Mutations in an antibody Fv designed against a response regulator receiver protein

The target was a response regulator receiver protein from the Terrabacteria group.

Target sequence: MNRKILIVDDEEDVRAIAKLGLEMAAGWNVLTASSGQEALKVAATHKPDVILLDMMMPDMDGRATLQQLKANPATKKIPVILLTAKLQQSDRESFTDMDVAAIFAKPFRPLKLAEQINEVLVAL

Starting Fv, with heavy (H:) and light (L:) chains each numbered sequentially: VH: QVQLQQSGAELVRPGASVTLSCKASGYTFTSGLMHWVKQTPVHGLEWIGTIFPWFGDTAYNQKFKGKAILTAGKSSSTAYMELRSLTSEDSAVYYCTGKINGVDYWGQGTLVTVSA VL: DVVMTQTPLSLPVSLGDQASISCRSSQSLLGTYSQLGLHWYLQKPGQSPNLLIYKLSERASGVPDRFSGSGSGTDFTLKISRVEAEDLGVYFCSQMYNSRLTFGGGTKLEIK

The two are predicted to dock like this:
Amino acid sequence: MNRKILIVDDEEDVRAIAKLGLEMAAGWNVLTASSGQEALKVAATHKPDVILLDMMMPDMDGRATLQQLKANPATKKIPVILLTAKLQQSDRESFTDMDVAAIFAKPFRPLKLAEQINEVLVAL
Amino acid sequence: QVQLQQSGAELVRPGASVTLSCKASGYTFTSGLMHWVKQTPVHGLEWIGTIFPWFGDTAYNQKFKGKAILTAGKSSSTAYMELRSLTSEDSAVYYCTGKINGVDYWGQGTLVTVSA
Amino acid sequence: DVVMTQTPLSLPVSLGDQASISCRSSQSLLGTYSQLGLHWYLQKPGQSPNLLIYKLSERASGVPDRFSGSGSGTDFTLKISRVEAEDLGVYFCSQMYNSRLTFGGGTKLEIK
Repeated sequence: MNRKILIVDDEEDVRAIAKLGLEMAAGWNVLTASSGQEALKVAATHKPDVILLDMMMPDMDGRATLQQLKANPATKKIPVILLTAKLQQSDRESFTDMDVAAIFAKPFRPLKLAEQINEVLVAL
Repeated sequence: QVQLQQSGAELVRPGASVTLSCKASGYTFTSGLMHWVKQTPVHGLEWIGTIFPWFGDTAYNQKFKGKAILTAGKSSSTAYMELRSLTSEDSAVYYCTGKINGVDYWGQGTLVTVSA
Repeated sequence: DVVMTQTPLSLPVSLGDQASISCRSSQSLLGTYSQLGLHWYLQKPGQSPNLLIYKLSERASGVPDRFSGSGSGTDFTLKISRVEAEDLGVYFCSQMYNSRLTFGGGTKLEIK
């Protein structure tokens, strides 16, 4: 499936590696944002098919960014997949109230990321 | 200025192994990927495999699985390719090529000659 | 695997001619995978390949506008509107599909 994806993470290496992995594995159109504020603008303008959103960002974290994405009619229908290093059972329970399509672990395998995202999107 | 500097030419015997290197400079090595490509007159350009230096994650062309082993030294900004159990069919020019910020860069190539 | 077939294998031209090089994929690049992974390279004599066109139609930095890339589906074309002596060498297309990189067989551009 040819897709447009927005990757939101404040770490340049994470954005670069994810973009390269998605391009190599699936040839997707990859947009990036380095902050929650930038993500809101990019998502509203370009309307990606899915947003991969880091939980831990300075100033505007992933929860705050998600809340604003879901409050805006232009972006609220875009599926959001969270990236987090916190995947222990107790961490998963803290995410159950979030309007997200899935939660993925960091670190991720760059060449498997597209398959993981596709499995989520097909199940919606 | 981005540069990929490959190791020098190799003359090796059949059955031996050789390790080729590709030293990157002018960019953040761990934020990119590195492809290795074989060139012969008969087969043209053949992709061997790809490494993501940050995690060591790799993908290989099935033809070269078991023949080539890709690794990377993050602190030295150097990608490596070991070629195992060399035969005359492994004689070729080998390139490293990296994709950095949407731009492809190629090393100068390393000639490997396998001679009895 | 995706096979990339280039034609012609050899393309003799006169300076100033238009040249056209074809690359055909064994599978459609529409649908599941983006044709944005289709690239063109020029290997001049004694040099490594250099990126010429990326993402189907985008010229790499420093590449003159006489070069253009186009196509869709299975059929892709590189055109040179006016061949100059510096354009001599072997042209390759490449494509990424399902974590695999494949190259066309090459087209040698040479002066008659």

All structures and binding effects described here were computed, and none was measured in the laboratory.

In the first step, the H:F52V/L:L101E variant was predicted to lose binding strength against the starting design, which remained the baseline. H:Phe52 in CDR-H2 had lain against target Leu20, Gly21, Pro110 and Leu111. The smaller valine kept the latter two and reached Ile17, while H:Lys99 left Leu20. Position L:101 in CDR-L3 had no stable contact either way. The contacts did not reveal which mutation was responsible.

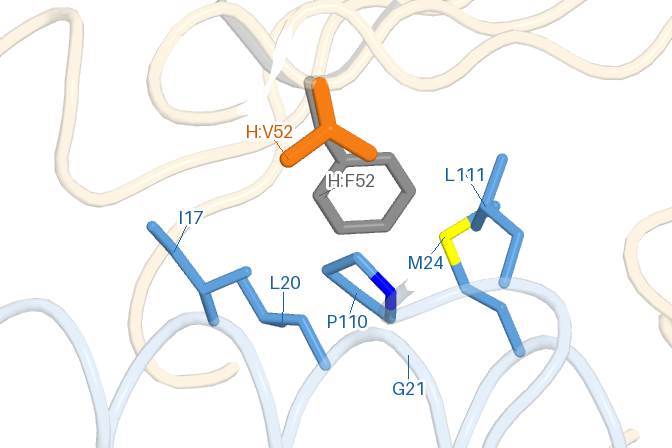
H:F52V near Ile17, Leu20, Pro110 and Leu111, with the old side chain gray, the new one orange and target residues blue. These views use one predicted model apiece and draw its polar contacts as dashes; some don't hold up in repeat predictions, and the text doesn't count them.

The binder bearing H:W54F/L:N98Y was predicted to engage the target far less tightly than the baseline. H:Trp54 in CDR-H2 had touched Ile17, and phenylalanine added Asp13 and Val14, while H:Thr30 and H:Ser31 gained hydrogen bonds to Asp13. Position L:98 in CDR-L3 only grazed the target before and after. These contacts did not explain the loss.

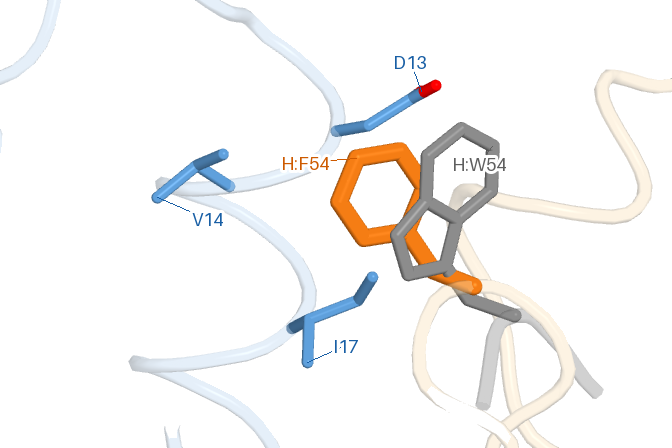
H:W54F with target Asp13, Val14 and Ile17.

With H:S31R/H:F52Y, the binder was predicted to hold the target much less firmly, and no reliable pose emerged. H:Ser31 in CDR-H1 had rested against Asp13. Arginine might have paired with that acid but needed much more room, while tyrosine brought a hydroxyl to the nonpolar patch around H:52. Either could have disturbed the fit.

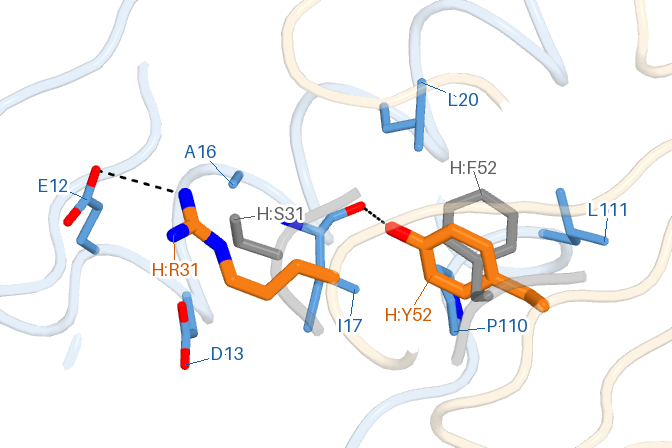
H:S31R/H:F52Y with target Asp13, Ile17, Leu20, Pro110 and Leu111.

The next step introduced H:L33Y/L:S99W, and the modelled grip loosened greatly. H:Leu33 in CDR-H1 had contacted Leu20, and L:Ser99 in CDR-L3 had formed a main-chain hydrogen bond with Met24. The variant could not be placed with confidence. Large aromatic rings may have crowded this close approach to the target helix.

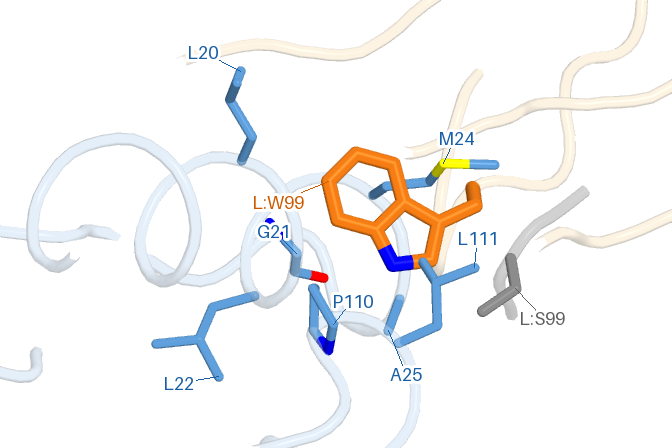
L:S99W, superposed on the baseline pose, near target Leu20, Met24 and Ala25.

Relative to the baseline, H:H35R/L:T32S seemed in the model to strongly disfavor complex formation. H:His35 in CDR-H1 had touched Met24, and L:Thr32 in CDR-L1 had lain against Met1 and hydrogen-bonded to its backbone. No dependable pose remained. A long, charged arginine beside methionine was a plausible cause, although the lost threonine methyl was not tested separately.

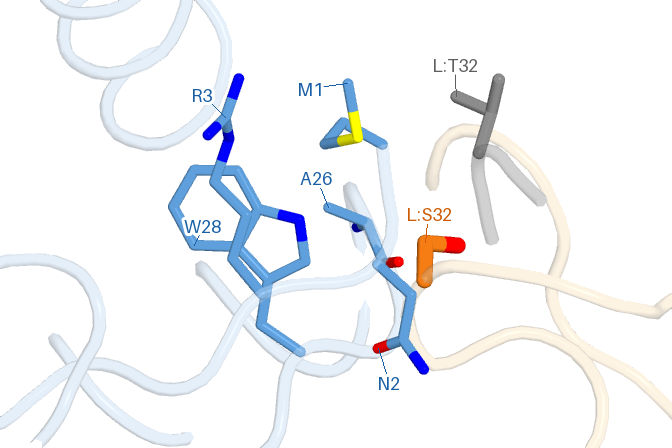
L:T32S, superposed on the baseline pose, near target Met1, Asn2 and Trp28.

The interaction made by H:F52V/H:W54L gained predicted strength, and this variant became the baseline. H:Val52 again traded Leu20 and Gly21 for Ile17 while keeping Pro110 and Leu111. H:Leu54 covered Asp13, Val14 and Ile17, where tryptophan had met only Ile17. H:Thr30 bonded to Asp13, H:Leu33 met Met24 and H:Thr50 shifted from Met24 to Leu111, although L:Ser99 lost its bond to Met24. Since valine and similar H:54 contacts had each appeared in weaker variants, the two aliphatic side chains may have fitted the helix best as a pair.

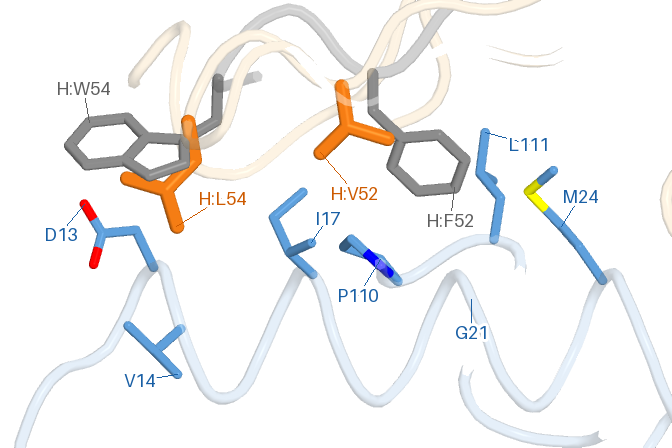
H:F52V/H:W54L with target Asp13, Val14, Ile17, Pro110 and Leu111.

The binder bearing H:T50S/H:L54R was expected to engage the target far less tightly than this baseline. H:Arg54 formed salt bridges with Glu11 and Asp13 and still touched Ile17, but gave up Val14. In CDR-H2, H:Thr50 had packed against Leu111, which serine barely reached. The new charge pairs apparently did not make up for the nonpolar packing lost across the two sites.

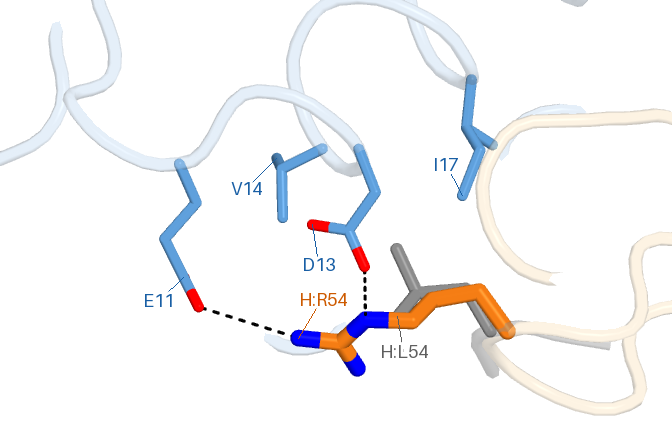
H:L54R with target Glu11, Asp13, Val14 and Ile17.

With H:F55Y/H:D57Y, both in CDR-H2, the modelled hold was much weaker, and no trustworthy pose was found. H:Phe55 had covered Pro107, Phe108 and Pro110 in a target loop. H:Asp57 had lain along Arg109, Pro110 and Leu111, with a salt bridge to Arg109 and a hydrogen bond to the Leu111 backbone. Tyrosine could not supply that negative charge, which made H:57 the likelier source of the loss.

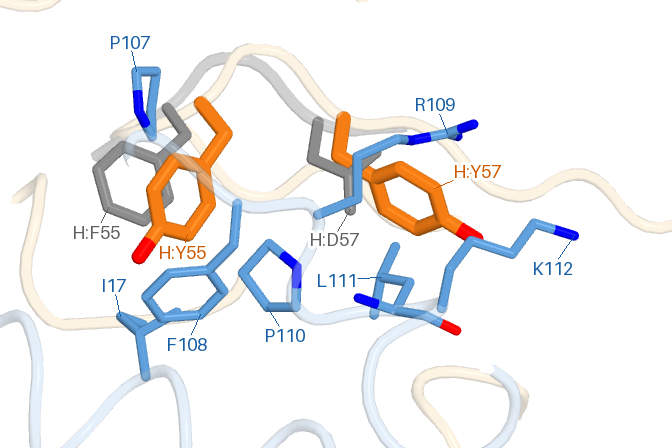
H:F55Y/H:D57Y, superposed on the baseline pose, along target residues Pro107 to Lys112.

The binder was next altered by H:L33Q/H:F55L, which sharply loosened its predicted grip. H:Leu33 had contacted Met24, whereas the polar glutamine met Leu20. H:Leu55 kept Pro110 and reached Ile17 but lost Pro107 and Phe108, and L:Tyr33 gained Ala25 and Ala26. Aromatic rings stack well on proline, so removing this one may have been costly, as may placing an amide against a hydrophobic surface.

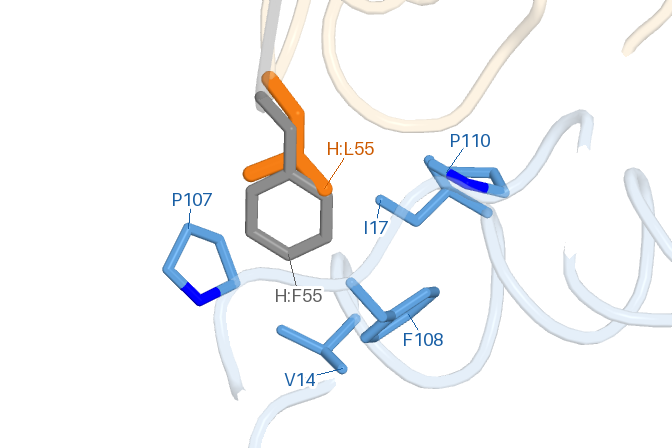
H:F55L with target Ile17, Pro107, Phe108 and Pro110.

H:F55Y/H:T58L appeared in the model to favor complex formation, and both mutations were carried forward. H:Tyr55 preserved the ring contacts with Pro107, Phe108 and Pro110. H:Leu58, also in CDR-H2, kept the hydrogen bond to Arg109 that threonine had made through its backbone. L:Asn98 gained a main-chain bond with Ala25. The local contacts did not explain the gain, but tyrosine was evidently tolerated at H:55, pointing further to H:D57Y in the earlier loss.

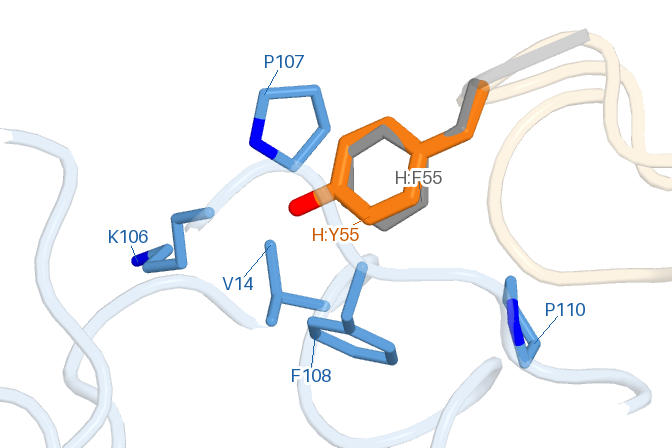
H:F55Y with target Pro107, Phe108 and Pro110.

The H:I100P/L:Y33F variant kept about the predicted strength of the baseline and was not adopted. Neither isoleucine nor proline at H:100 in CDR-H3 touched the target consistently. L:Tyr33 in CDR-L1 had contacted Ala26 and Gly27, which phenylalanine did not, and H:Thr50 replaced H:Leu33 against Met24. Those CDR-L1 contacts therefore seemed to contribute little.

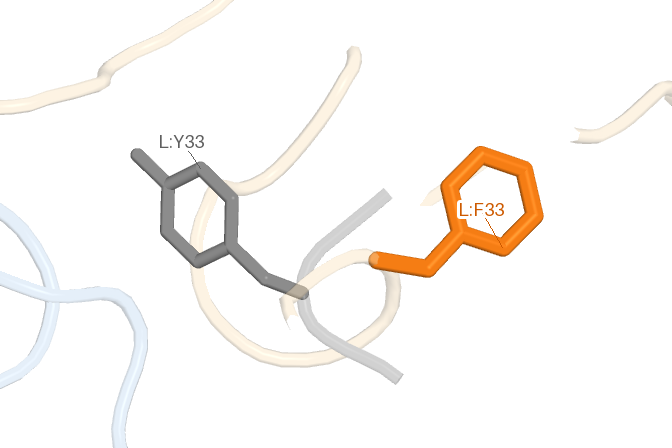
L:Y33F, with the baseline binder superposed on the new pose and no target residue near enough to draw.

The binder bearing H:A59F/L:L36R was computed to engage the target far less tightly. H:Ala59 in CDR-H2 had only brushed Leu111, whereas phenylalanine contacted Arg109, Leu111 and Lys112. In CDR-L1, L:Leu36 had grazed Gly27, and arginine remained marginal, near Ala26 and Gly27. L:Asn98 lost its bond with Ala25. The added bulk or charge may have shifted the Fv enough to outweigh the new packing.

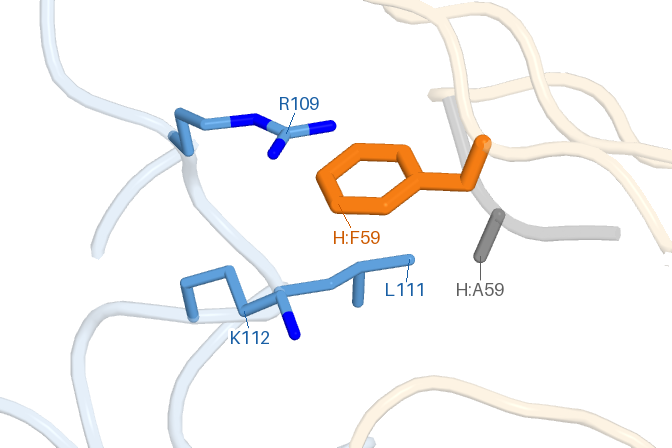
H:A59F with target Arg109, Leu111 and Lys112.

With L:S34E/L:L101E, the binder was predicted to hold the target more firmly, and the variant became the baseline. Neither L:34 in CDR-L1 nor L:101 made a lasting target contact before or after mutation. However, L:Leu36 now met Glu23, and L:Ser99 regained its main-chain bond with Met24. The glutamates probably acted indirectly, perhaps through loop conformation or overall charge. L:L101E had also been part of a weaker variant, so it could not be credited alone.

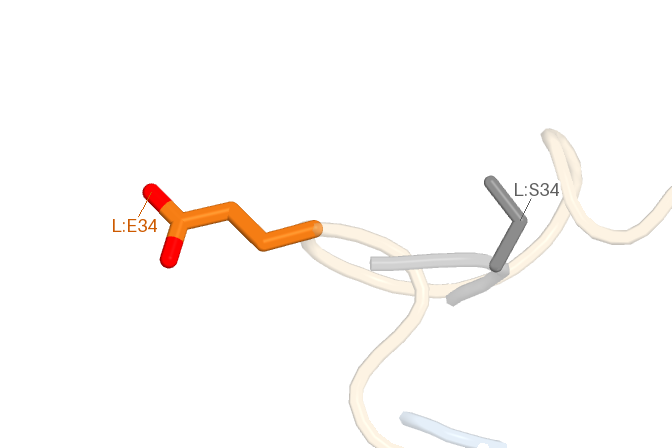
L:S34E, with the baseline binder superposed on the new pose and no target residue within drawing range.

H:V52Y/H:D57W markedly loosened the predicted grip and left no reliable pose. H:Val52 had fitted among Ile17, Pro110 and Leu111, and H:Asp57 had anchored the loop at Arg109 and Leu111. Tryptophan removed the carboxylate, while tyrosine added bulk and a hydroxyl at a nonpolar site already associated with a large loss when it carried this residue.

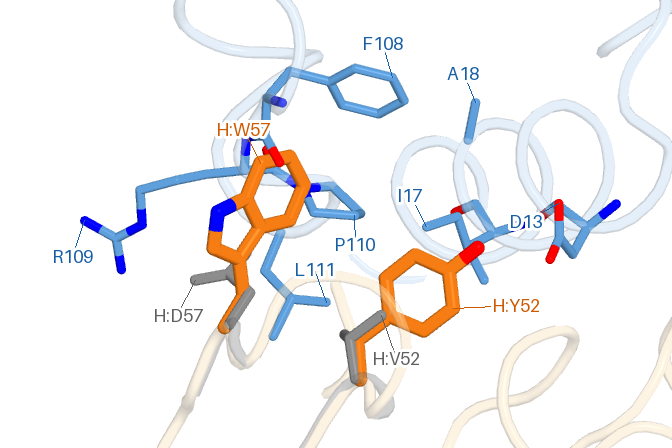
H:V52Y/H:D57W, superposed on the baseline pose, with target Ile17, Arg109, Pro110 and Leu111.

Relative to the baseline, H:D57Y/L:K55N was predicted to strongly disfavor complex formation, again without a credible pose. L:Lys55 in CDR-L2 had made no stable target contact. Loss of the H:Asp57 salt bridge and hydrogen bond, or crowding by the ring, was thus the more probable explanation.

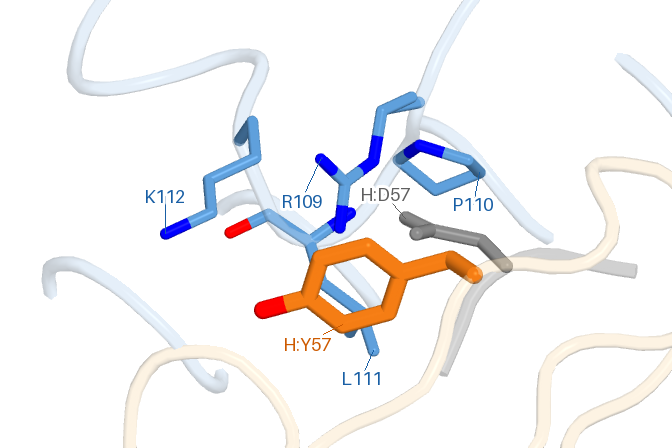
H:D57Y, superposed on the baseline pose, with target Arg109, Pro110, Leu111 and Lys112.

The best design carried H:F52V/H:W54L/H:F55Y/H:T58L and L:S34E/L:L101E. It had a confidently modelled interface and was predicted to bind far better than the starting Fv.

Final sequences: VH: QVQLQQSGAELVRPGASVTLSCKASGYTFTSGLMHWVKQTPVHGLEWIGTIVPLYGDLAYNQKFKGKAILTAGKSSSTAYMELRSLTSEDSAVYYCTGKINGVDYWGQGTLVTVSA VL: DVVMTQTPLSLPVSLGDQASISCRSSQSLLGTYEQLGLHWYLQKPGQSPNLLIYKLSERASGVPDRFSGSGSGTDFTLKISRVEAEDLGVYFCSQMYNSRETFGGGTKLEIK

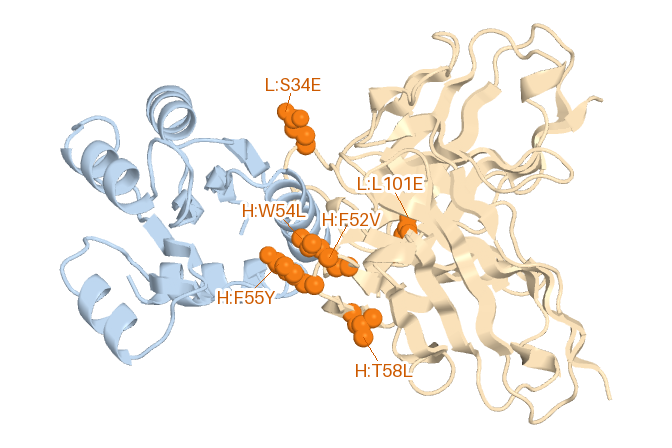
The final complex, with the target pale blue, the binder pale orange and the side chains that differ from the start shown as orange spheres.

The predictions favored a CDR-H2 that bridged the target's helical surface and its Pro107–Leu111 loop. This meant aliphatic H:Val52 and H:Leu54 together around Ile17, an aromatic ring at H:55 over Pro107, Phe108 and Pro110, and H:Thr50 against Leu111. The clearest preference was for the small, acidic H:Asp57, paired with Arg109 and the Leu111 backbone. In CDR-H1, H:Thr30 and H:Ser31 met Asp13, while H:Leu33 and H:His35 covered the hydrophobic Leu20–Met24 surface. CDR-L3 added L:Met96 against Met24 and main-chain bonds from L:Asn98 and L:Ser99 to the Met24–Ala25 segment, with glutamates favored jointly at L:34 and L:101, outside the direct contacts.

The predictions argued against aromatics at H:57, tyrosine at H:52, and tyrosine or glutamine at H:33. Every variant that introduced arginine also fared much worse, even with new salt bridges. Because all mutations were made in pairs, these single-position preferences remained inferences, but they consistently pointed to close nonpolar fit and an intact aspartate anchor over added bulk.